Target, an odorant binding protein: MSSLTELVVLLAVLSISTAKFDDSIISEDIRKLLKGLHDVCVSKTAVDEVLIEKLKDAEFTEDQKLKCYVQCLLVQTGSMDLAGHIDIEAAVELIPEQIRNAVIKDVNKCAKDSEQVAEHCDRAFATLKCLYSVNPDIYYVF

Starting minibinder: DQEYLEELRKFVEELARLVAEYWRKMMAGEGDSELVRNVFYALAKIYSIAKGMYLKTKREIEAQ

A model of the two together, with the target as the first chain:
């Protein structure tokens, strides 16, 4: 079990050595869970999935349903609470510890700059845009 | 459910180890610097996805 698991992880790493992320190397179980999160938030917001594909390429379409999709993802991962506040501790926990200290200031700044935005979907979307602008290397949307 | 959570936890831990190894390589200047950097950030993205899935699954189990 562990030897096979280690081999699968190594093969996955070797397959994704390029700058582009390729979902095809993720195990089927993980892909199903990611799709589950995606489908829940699409269902809740009725967002056009074409806009999500554009968002993965950092095209920030000013569409309210897309903004609420982003808000849904943050809530589902525990990064935003029901009162619309960004839980910086929870969000930072998803970031690998080696770069966490370098990113904490960016996350704090973007969360604070976005707190003035009253509407929760707008706030989530603004936070994501801010994070892409300051640290595109970690940018990913599922 | 508990078996799946444990396997996902192990997967996240292996990713953390690989992220740490490529961070070390990058900081030490080992190998092709652009290749090592690209591998590190690819691993970081996979780690963040897997970690998010782990925490979501864990919360769902603990809510039962």
């Amino acid at each position: 079990m562990s030897s096979l698991t280690e081999l699968v992880v190594l093969l996955a790493v070797l397959s994704i050595s390029t700058a582009k992320f390729d979902d095809s190397i993720i195990s089927e179980d993980i892909r199903k869970l990611l799709k589950g999160l995606h489908d829940v938030c699409v269902s809740k917001t009725a967002v056009d999935e074409v806009l999500i594909e554009k968002l993965k390429d950092a095209e920030f379409t000013e569409d309210q349903k897309l903004k609420c999709y982003v808000q849904c993802l943050l809530v589902q991962t525990g990064s935003m609470d029901l009162a619309g506040h960004i839980d910086i501790e929870a969000a930072v926990e998803l970031i690998p510890e080696q770069i966490r200290n370098a990113v904490i200031k960016d996350v704090n700044k973007c969360a604070k700059d976005s707190e003035q935005v009253a509407e929760h979907c707008d706030r989530a979307f603004a936070t994501l845009k801010c994070l892409y602008s300051v640290n595109p290397d970690i940018y990913y949307v599922f | 459910d508990q078996e799946y959570l444990e396997e996902l936890r192990k997967f996240v831990e292996e990713l953390a180890r690989l992220v740490a190894e490529y961070w070390r390589k990058m900081m030490a200047g080992e190998g092709d610097s652009e290749l090592v950097r690209n591998v590190f950030y690819a691993l970081a993205k996979i780690y963040s996805i897997a970690k998010g899935m782990y925490l979501k699954t864990k919360r769902e189990i603990e809510a039962q």

All structures, and all judgments of whether a substitution helps, harms or preserves binding, are computed rather than measured.

The first design changes K to L at position 51, in the binder's second helix, and ranks far worse than the starting sequence, which remains the template. Lysine lies against target E93 and L94, whereas the variant cannot be placed reliably. Losing a positive charge beside E93 may contribute.

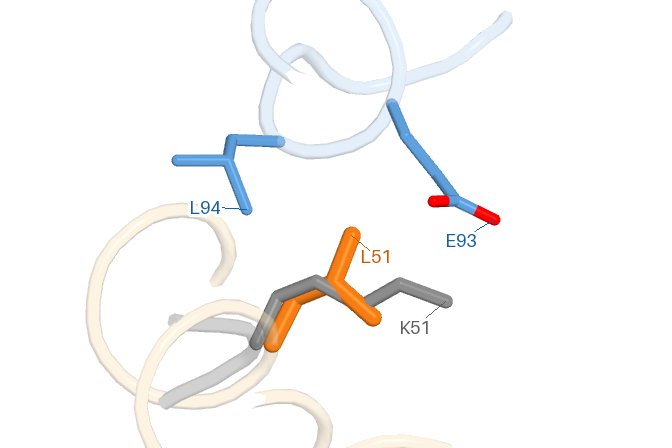
K to L at position 51, overlaid on the template's pose near target E93 and L94, with the old side chain gray, the new one orange and target residues blue. Each close-up shows one of several predicted models, with close polar atoms joined by dashes; the discussion ignores those that don't recur across predictions.

Pairing V to I at position 19, in the first helix, with L to F at position 55, in the second, makes the modelled interaction far weaker. The original residues touch target P96 and E93, respectively. Both replacements are larger and may crowd the interface, but no dependable pose emerges and neither can be blamed alone.

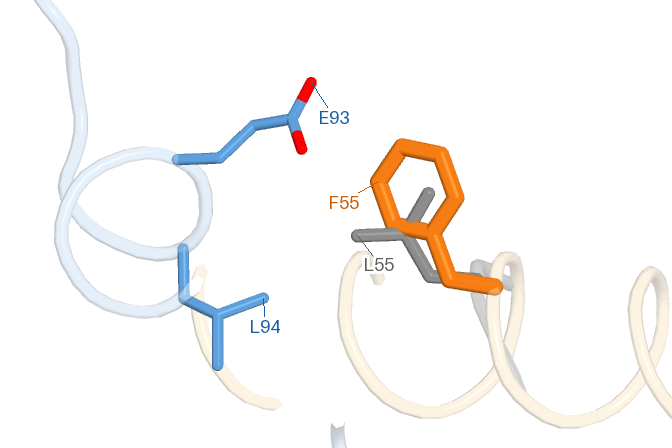
L to F at position 55, overlaid on the template's pose beside target E93 and L94.

K to N at position 45, in the second helix, is predicted to be strongly deleterious. The lysine only grazes target D137 and Y139, and the shorter, uncharged asparagine leaves the binder's placement uncertain. Such faint contacts do not explain so large a loss.

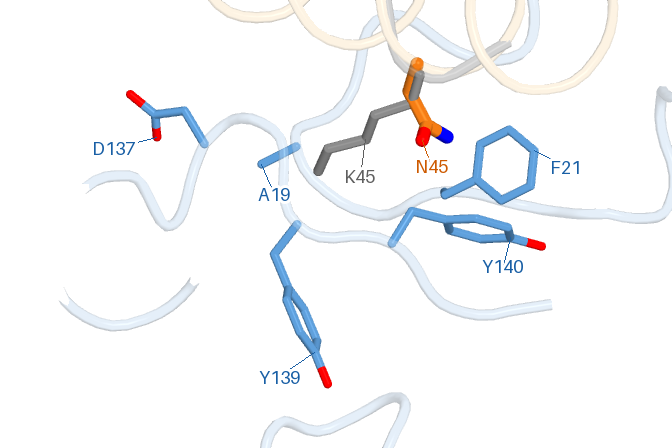
K to N at position 45, overlaid on the template's pose near target D137, Y139 and Y140.

With E to W at position 7, the design ranks better and becomes the template. Glutamate, early in the first helix, has no stable partner, while tryptophan rests against target D29 and the binder shifts. The ring plausibly adds contact surface while removing a negative charge near the aspartate.

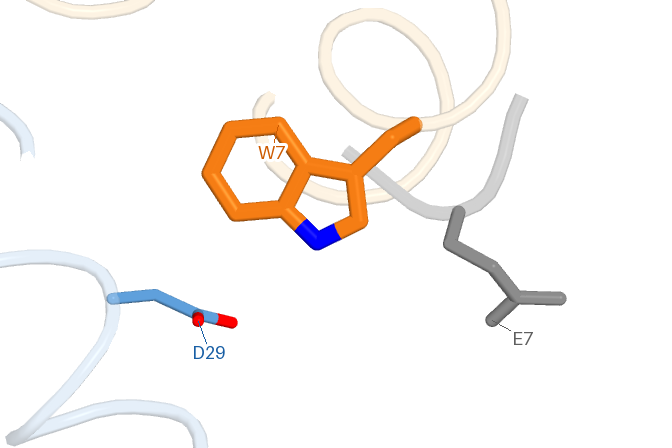
E to W at position 7, beside target D29.

Two second-helix substitutions, A to I at position 44 and I to G at position 46, are expected to give a far weaker binder. The alanine skims target P96 and I99, and the original isoleucine meets target I30. The variant has no trustworthy pose. Crowding at 44 could be responsible, as could lost hydrophobic contact and helix stability at 46.

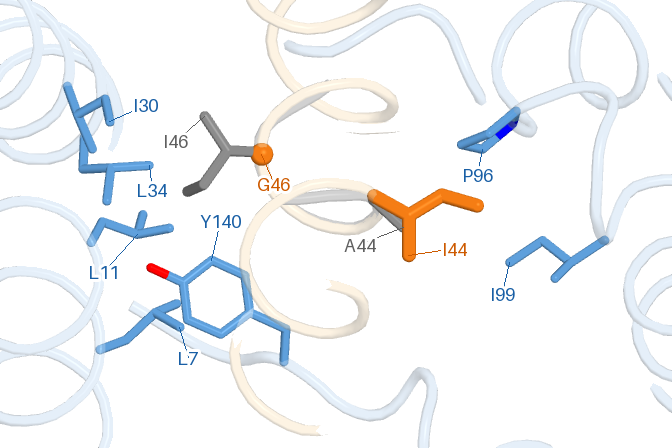
A to I at position 44 and I to G at position 46, overlaid on the template's pose near target I30, P96 and I99.

Combining R to K at position 37 with K to N at position 45, both in the second helix, strengthens the modelled interaction, and both are carried forward. Position 37 keeps its salt bridge to target D137. Position 45 gives up a hydrogen bond to the D137 backbone and contact with target I138, but stays against target Y140. Elsewhere, binder F11, L15 and Y41 gain target L33, I30 and I138, respectively, while binder L55 leaves E93. The same asparagine ranks far worse in the starting sequence, so its effect seems to depend on binder W7, K37 or both.

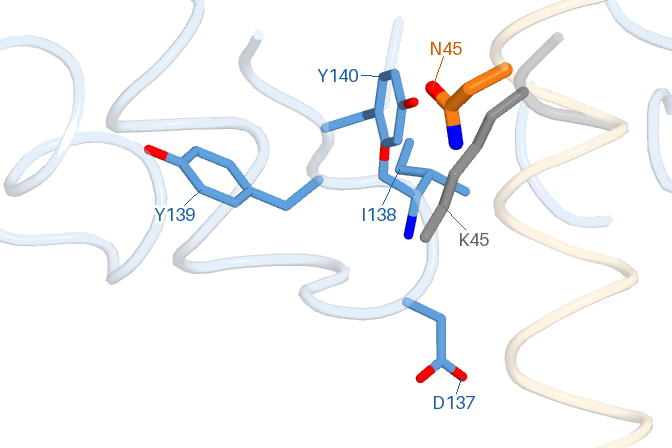
K to N at position 45, with target D137, I138, Y139 and Y140.

K to R at position 51 ranks far worse. Lysine here hydrogen bonds to the backbone of target E93 and touches L94, close to the target's positively charged R100. Arginine yields no reliable pose. Since leucine also fares badly, the site may need lysine's combination of a slim chain and a small charged tip.

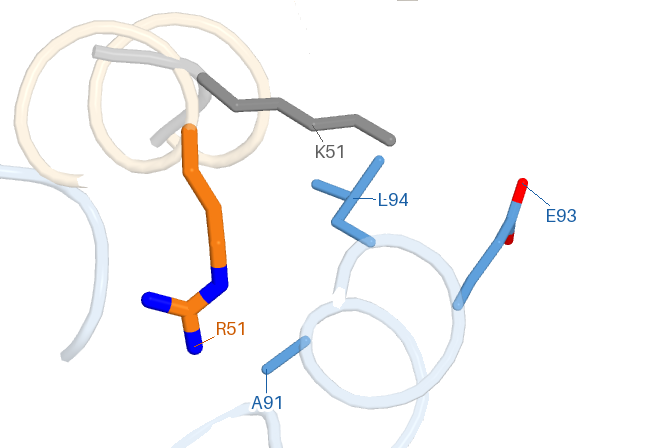
K to R at position 51, with target A91, E93 and L94.

F to I at position 11, in the first helix, is predicted to be strongly beneficial and enters the template. Isoleucine keeps phenylalanine's contacts with target D29, I30 and L33 but drops I26. The binder shifts: its W7 hydrogen bonds to D29, and its W7 and L8 both reach L33. The smaller side chain may let this helix settle more snugly, outweighing second-helix contacts lost with target I30, Y140 and E93.

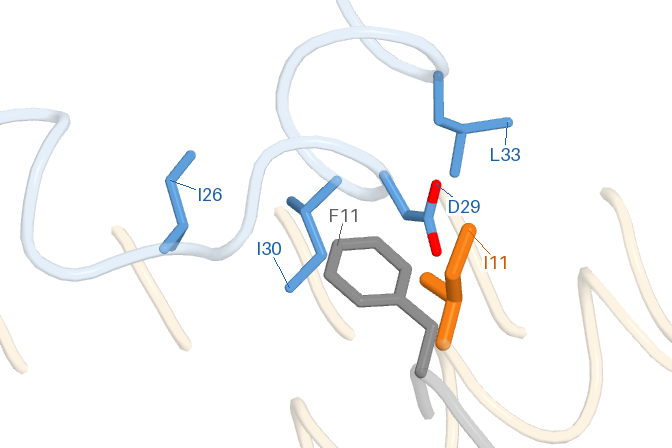
F to I at position 11, with target I26, D29, I30 and L33.

Changing L to M at position 18, further along that helix, leaves the ranking about the same, and the template stands. Leucine only brushes target I25 and I26, whereas flexible methionine settles against I26. That gain may be offset as binder I11 loses target I30 and binder E14 loses its bond to the target's S27 backbone.

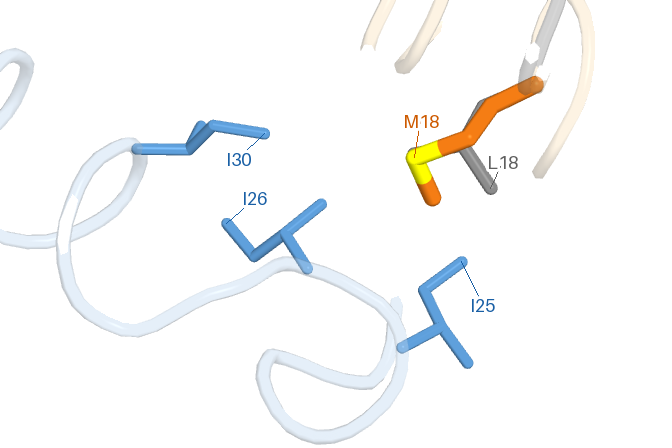
L to M at position 18, with target I25, I26 and I30.

E to R at position 14, also in the first helix, weakens the modelled interaction. Glutamate hydrogen bonds to both the backbone and side chain of target S27 and touches I30. Arginine trades these for a salt bridge to target D29, and packing rearranges elsewhere. The new charge pair apparently cannot replace the anchor at S27.

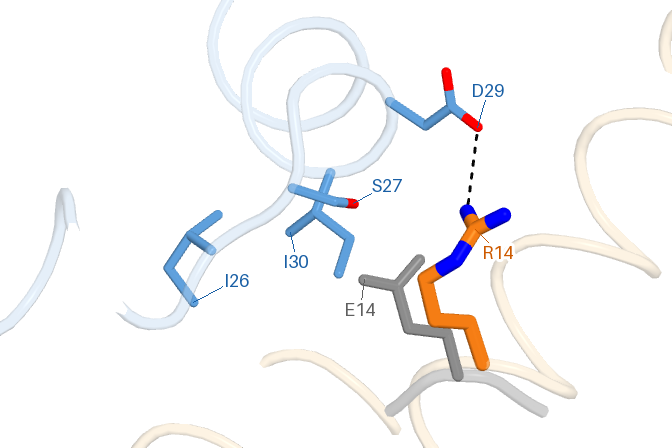
E to R at position 14, with target S27, D29 and I30.

In the second helix, F to H at position 40 is predicted to be neutral and is not kept. Both rings lie against target I99, suggesting that this contact tolerates a smaller, more polar aromatic.

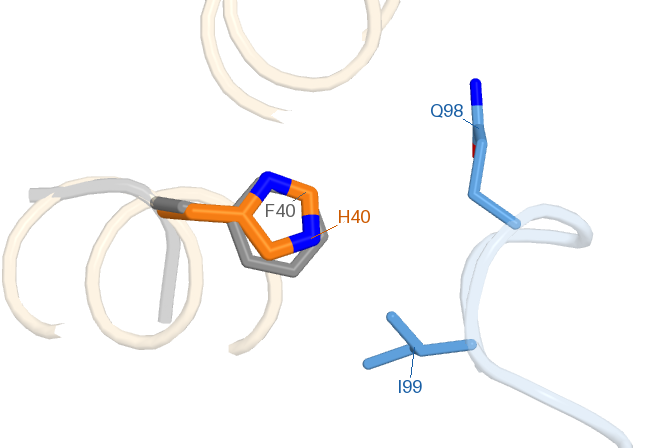
F to H at position 40, with target Q98 and I99.

A design with Y to W at position 22, in the first helix, ranks level with the template and does not replace it. The larger ring turns a glancing contact with target I25 into a steady one, and binder L43 also reaches I25, without evident reward.

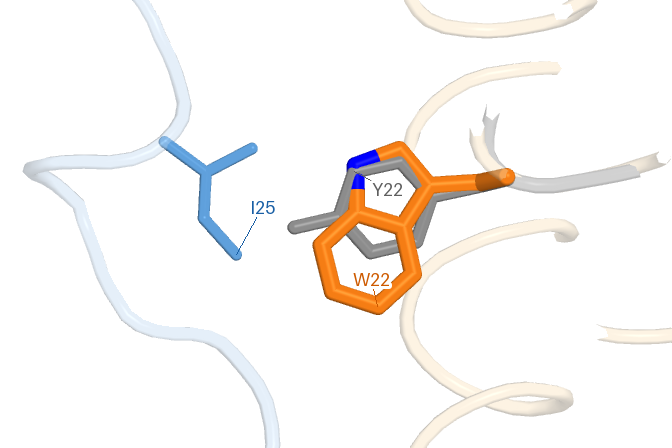
Y to W at position 22, beside target I25.

N to L at position 45 is expected to make a weaker binder. Asparagine hydrogen bonds to the backbone of target I138 in this template and touches Y140. Leucine spreads over target I138, Y139 and Y140 but cannot form that bond, which appears to matter more than the added packing.

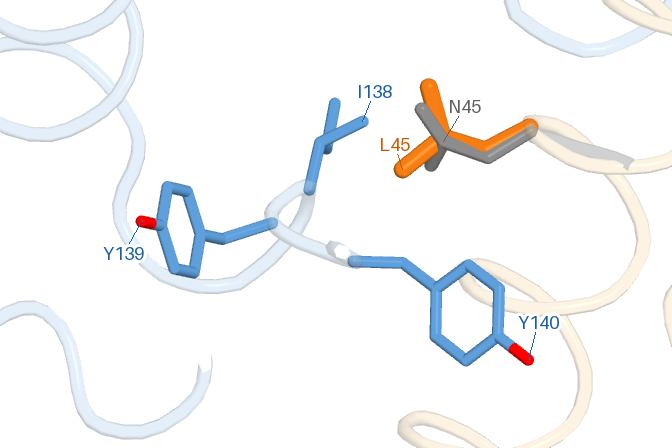
N to L at position 45, with target I138, Y139 and Y140.

After S to A at position 48, in the second helix, the modelled interaction is essentially unchanged, and serine stays. Alanine still touches target L94 but lacks the hydroxyl that bonds to its backbone. Binder K51 regains its hydrogen bond to the target's E93 backbone, perhaps compensating.

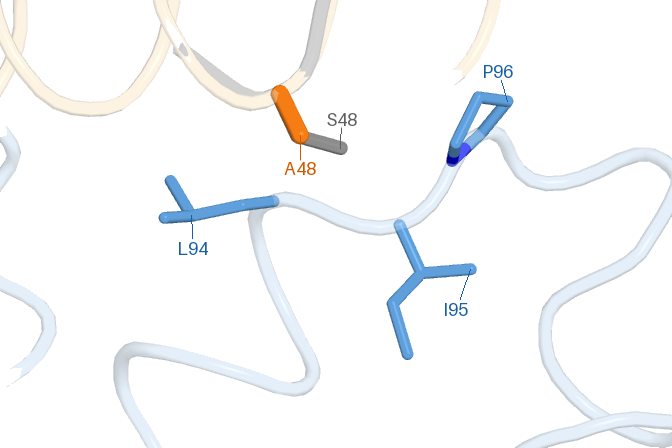
S to A at position 48, with target L94, I95 and P96.

T to L at position 57, late in the second helix, is predicted to be neutral and is not adopted. Neither residue makes lasting contact with the target, so the extra hydrophobic surface presumably goes unused.

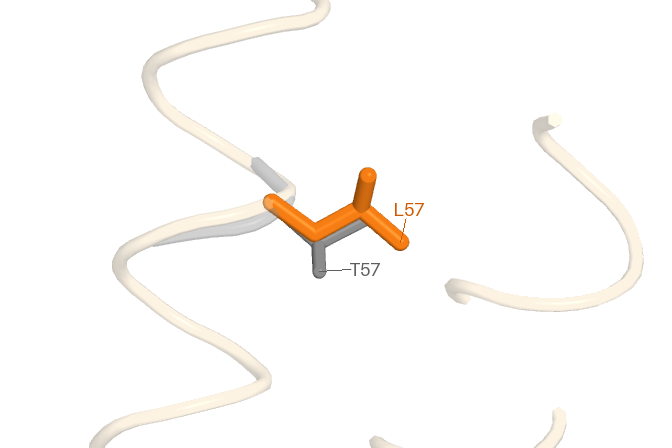
T to L at position 57, with no target residue close enough to draw.

Together, V to W at position 39 and I to W at position 46 rank far worse. These second-helix positions already cover target F21, I25, L34 and Y140. The tryptophans add target D22 and I26 and a hydrogen bond to Y140, but binder I11 loses target I30, and binder Y41 loses target I99 and I138. One or both bulky rings may pry other parts of the interface apart.

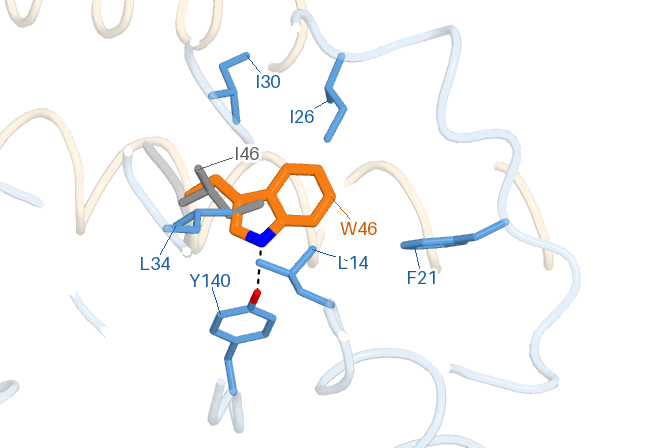
I to W at position 46, with target F21, I26, L34 and Y140.

Y to H at position 41 and L to K at position 55, both in the second helix, leave predicted binding about level, so the template is retained. Histidine loses target I99, keeps D137 and I138, and hydrogen bonds to the D137 backbone. Lysine forms a salt bridge with target E93, which leucine hardly reaches. The effects may cancel, or each may be small.

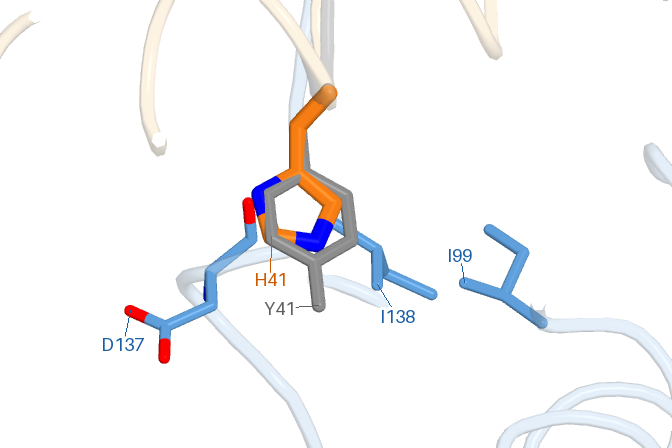
Y to H at position 41, with target I99, D137 and I138.

The combination of E to Q at position 14 and V to K at position 19 is predicted to be deleterious. Glutamine keeps the bond to the side chain of target S27 but loses the backbone bond and target I30, which binder I11 also leaves. Lysine preserves valine's contact with target P96 and adds a salt bridge to E97. A loosened S27 anchor would fit the arginine result at 14, though neither substitution is isolated here.

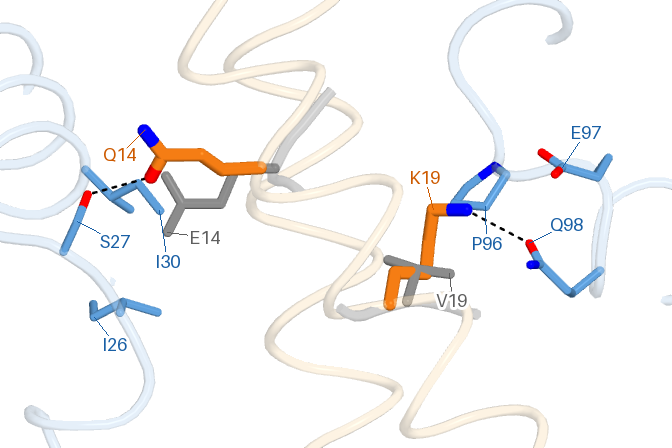
E to Q at position 14 and V to K at position 19, with target S27, I30, P96 and E97.

The best design overall ranks far better than the start and has a confidently predicted interface. It carries E to W at position 7, F to I at position 11, R to K at position 37 and K to N at position 45.

Its sequence: DQEYLEWLRKIVEELARLVAEYWRKMMAGEGDSELVKNVFYALANIYSIAKGMYLKTKREIEAQ

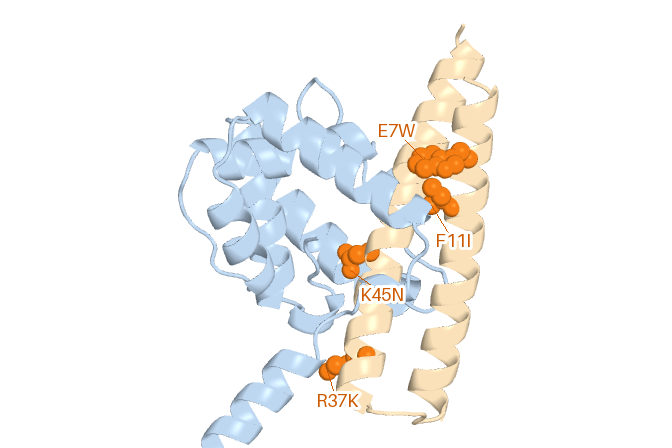
The whole final complex, with the target pale blue, the binder pale orange and side chains that differ from the start as orange spheres.

On the binder's first helix, the predictions favor tryptophan at 7 against target D29, aliphatic residues at 8, 11 and 15 over target I30 and L33, and glutamate at 14 to hold target S27. Binder V19, W23, F40 and Y47 cover the target's P96 to I99 loop, with histidine tolerated at 40.

On the second helix, they favor medium-sized hydrophobic residues at 39, 46 and 49 against the patch around target F21, L34 and Y140. Polar contacts complete the surface: a positive residue at 37 for target D137 and, in this setting, asparagine at 45 for the target's I138 backbone. Lysine is preferred at 51, beside target L94.

The predictions disfavor leucine or arginine at 51, arginine at 14, leucine at 45 and paired tryptophans at 39 and 46. They also penalize isoleucine at 44 combined with glycine at 46, and isoleucine at 19 combined with phenylalanine at 55. Extra packing at 18 or 22 brings no predicted gain, so a new contact is best judged by what happens across the rest of the interface.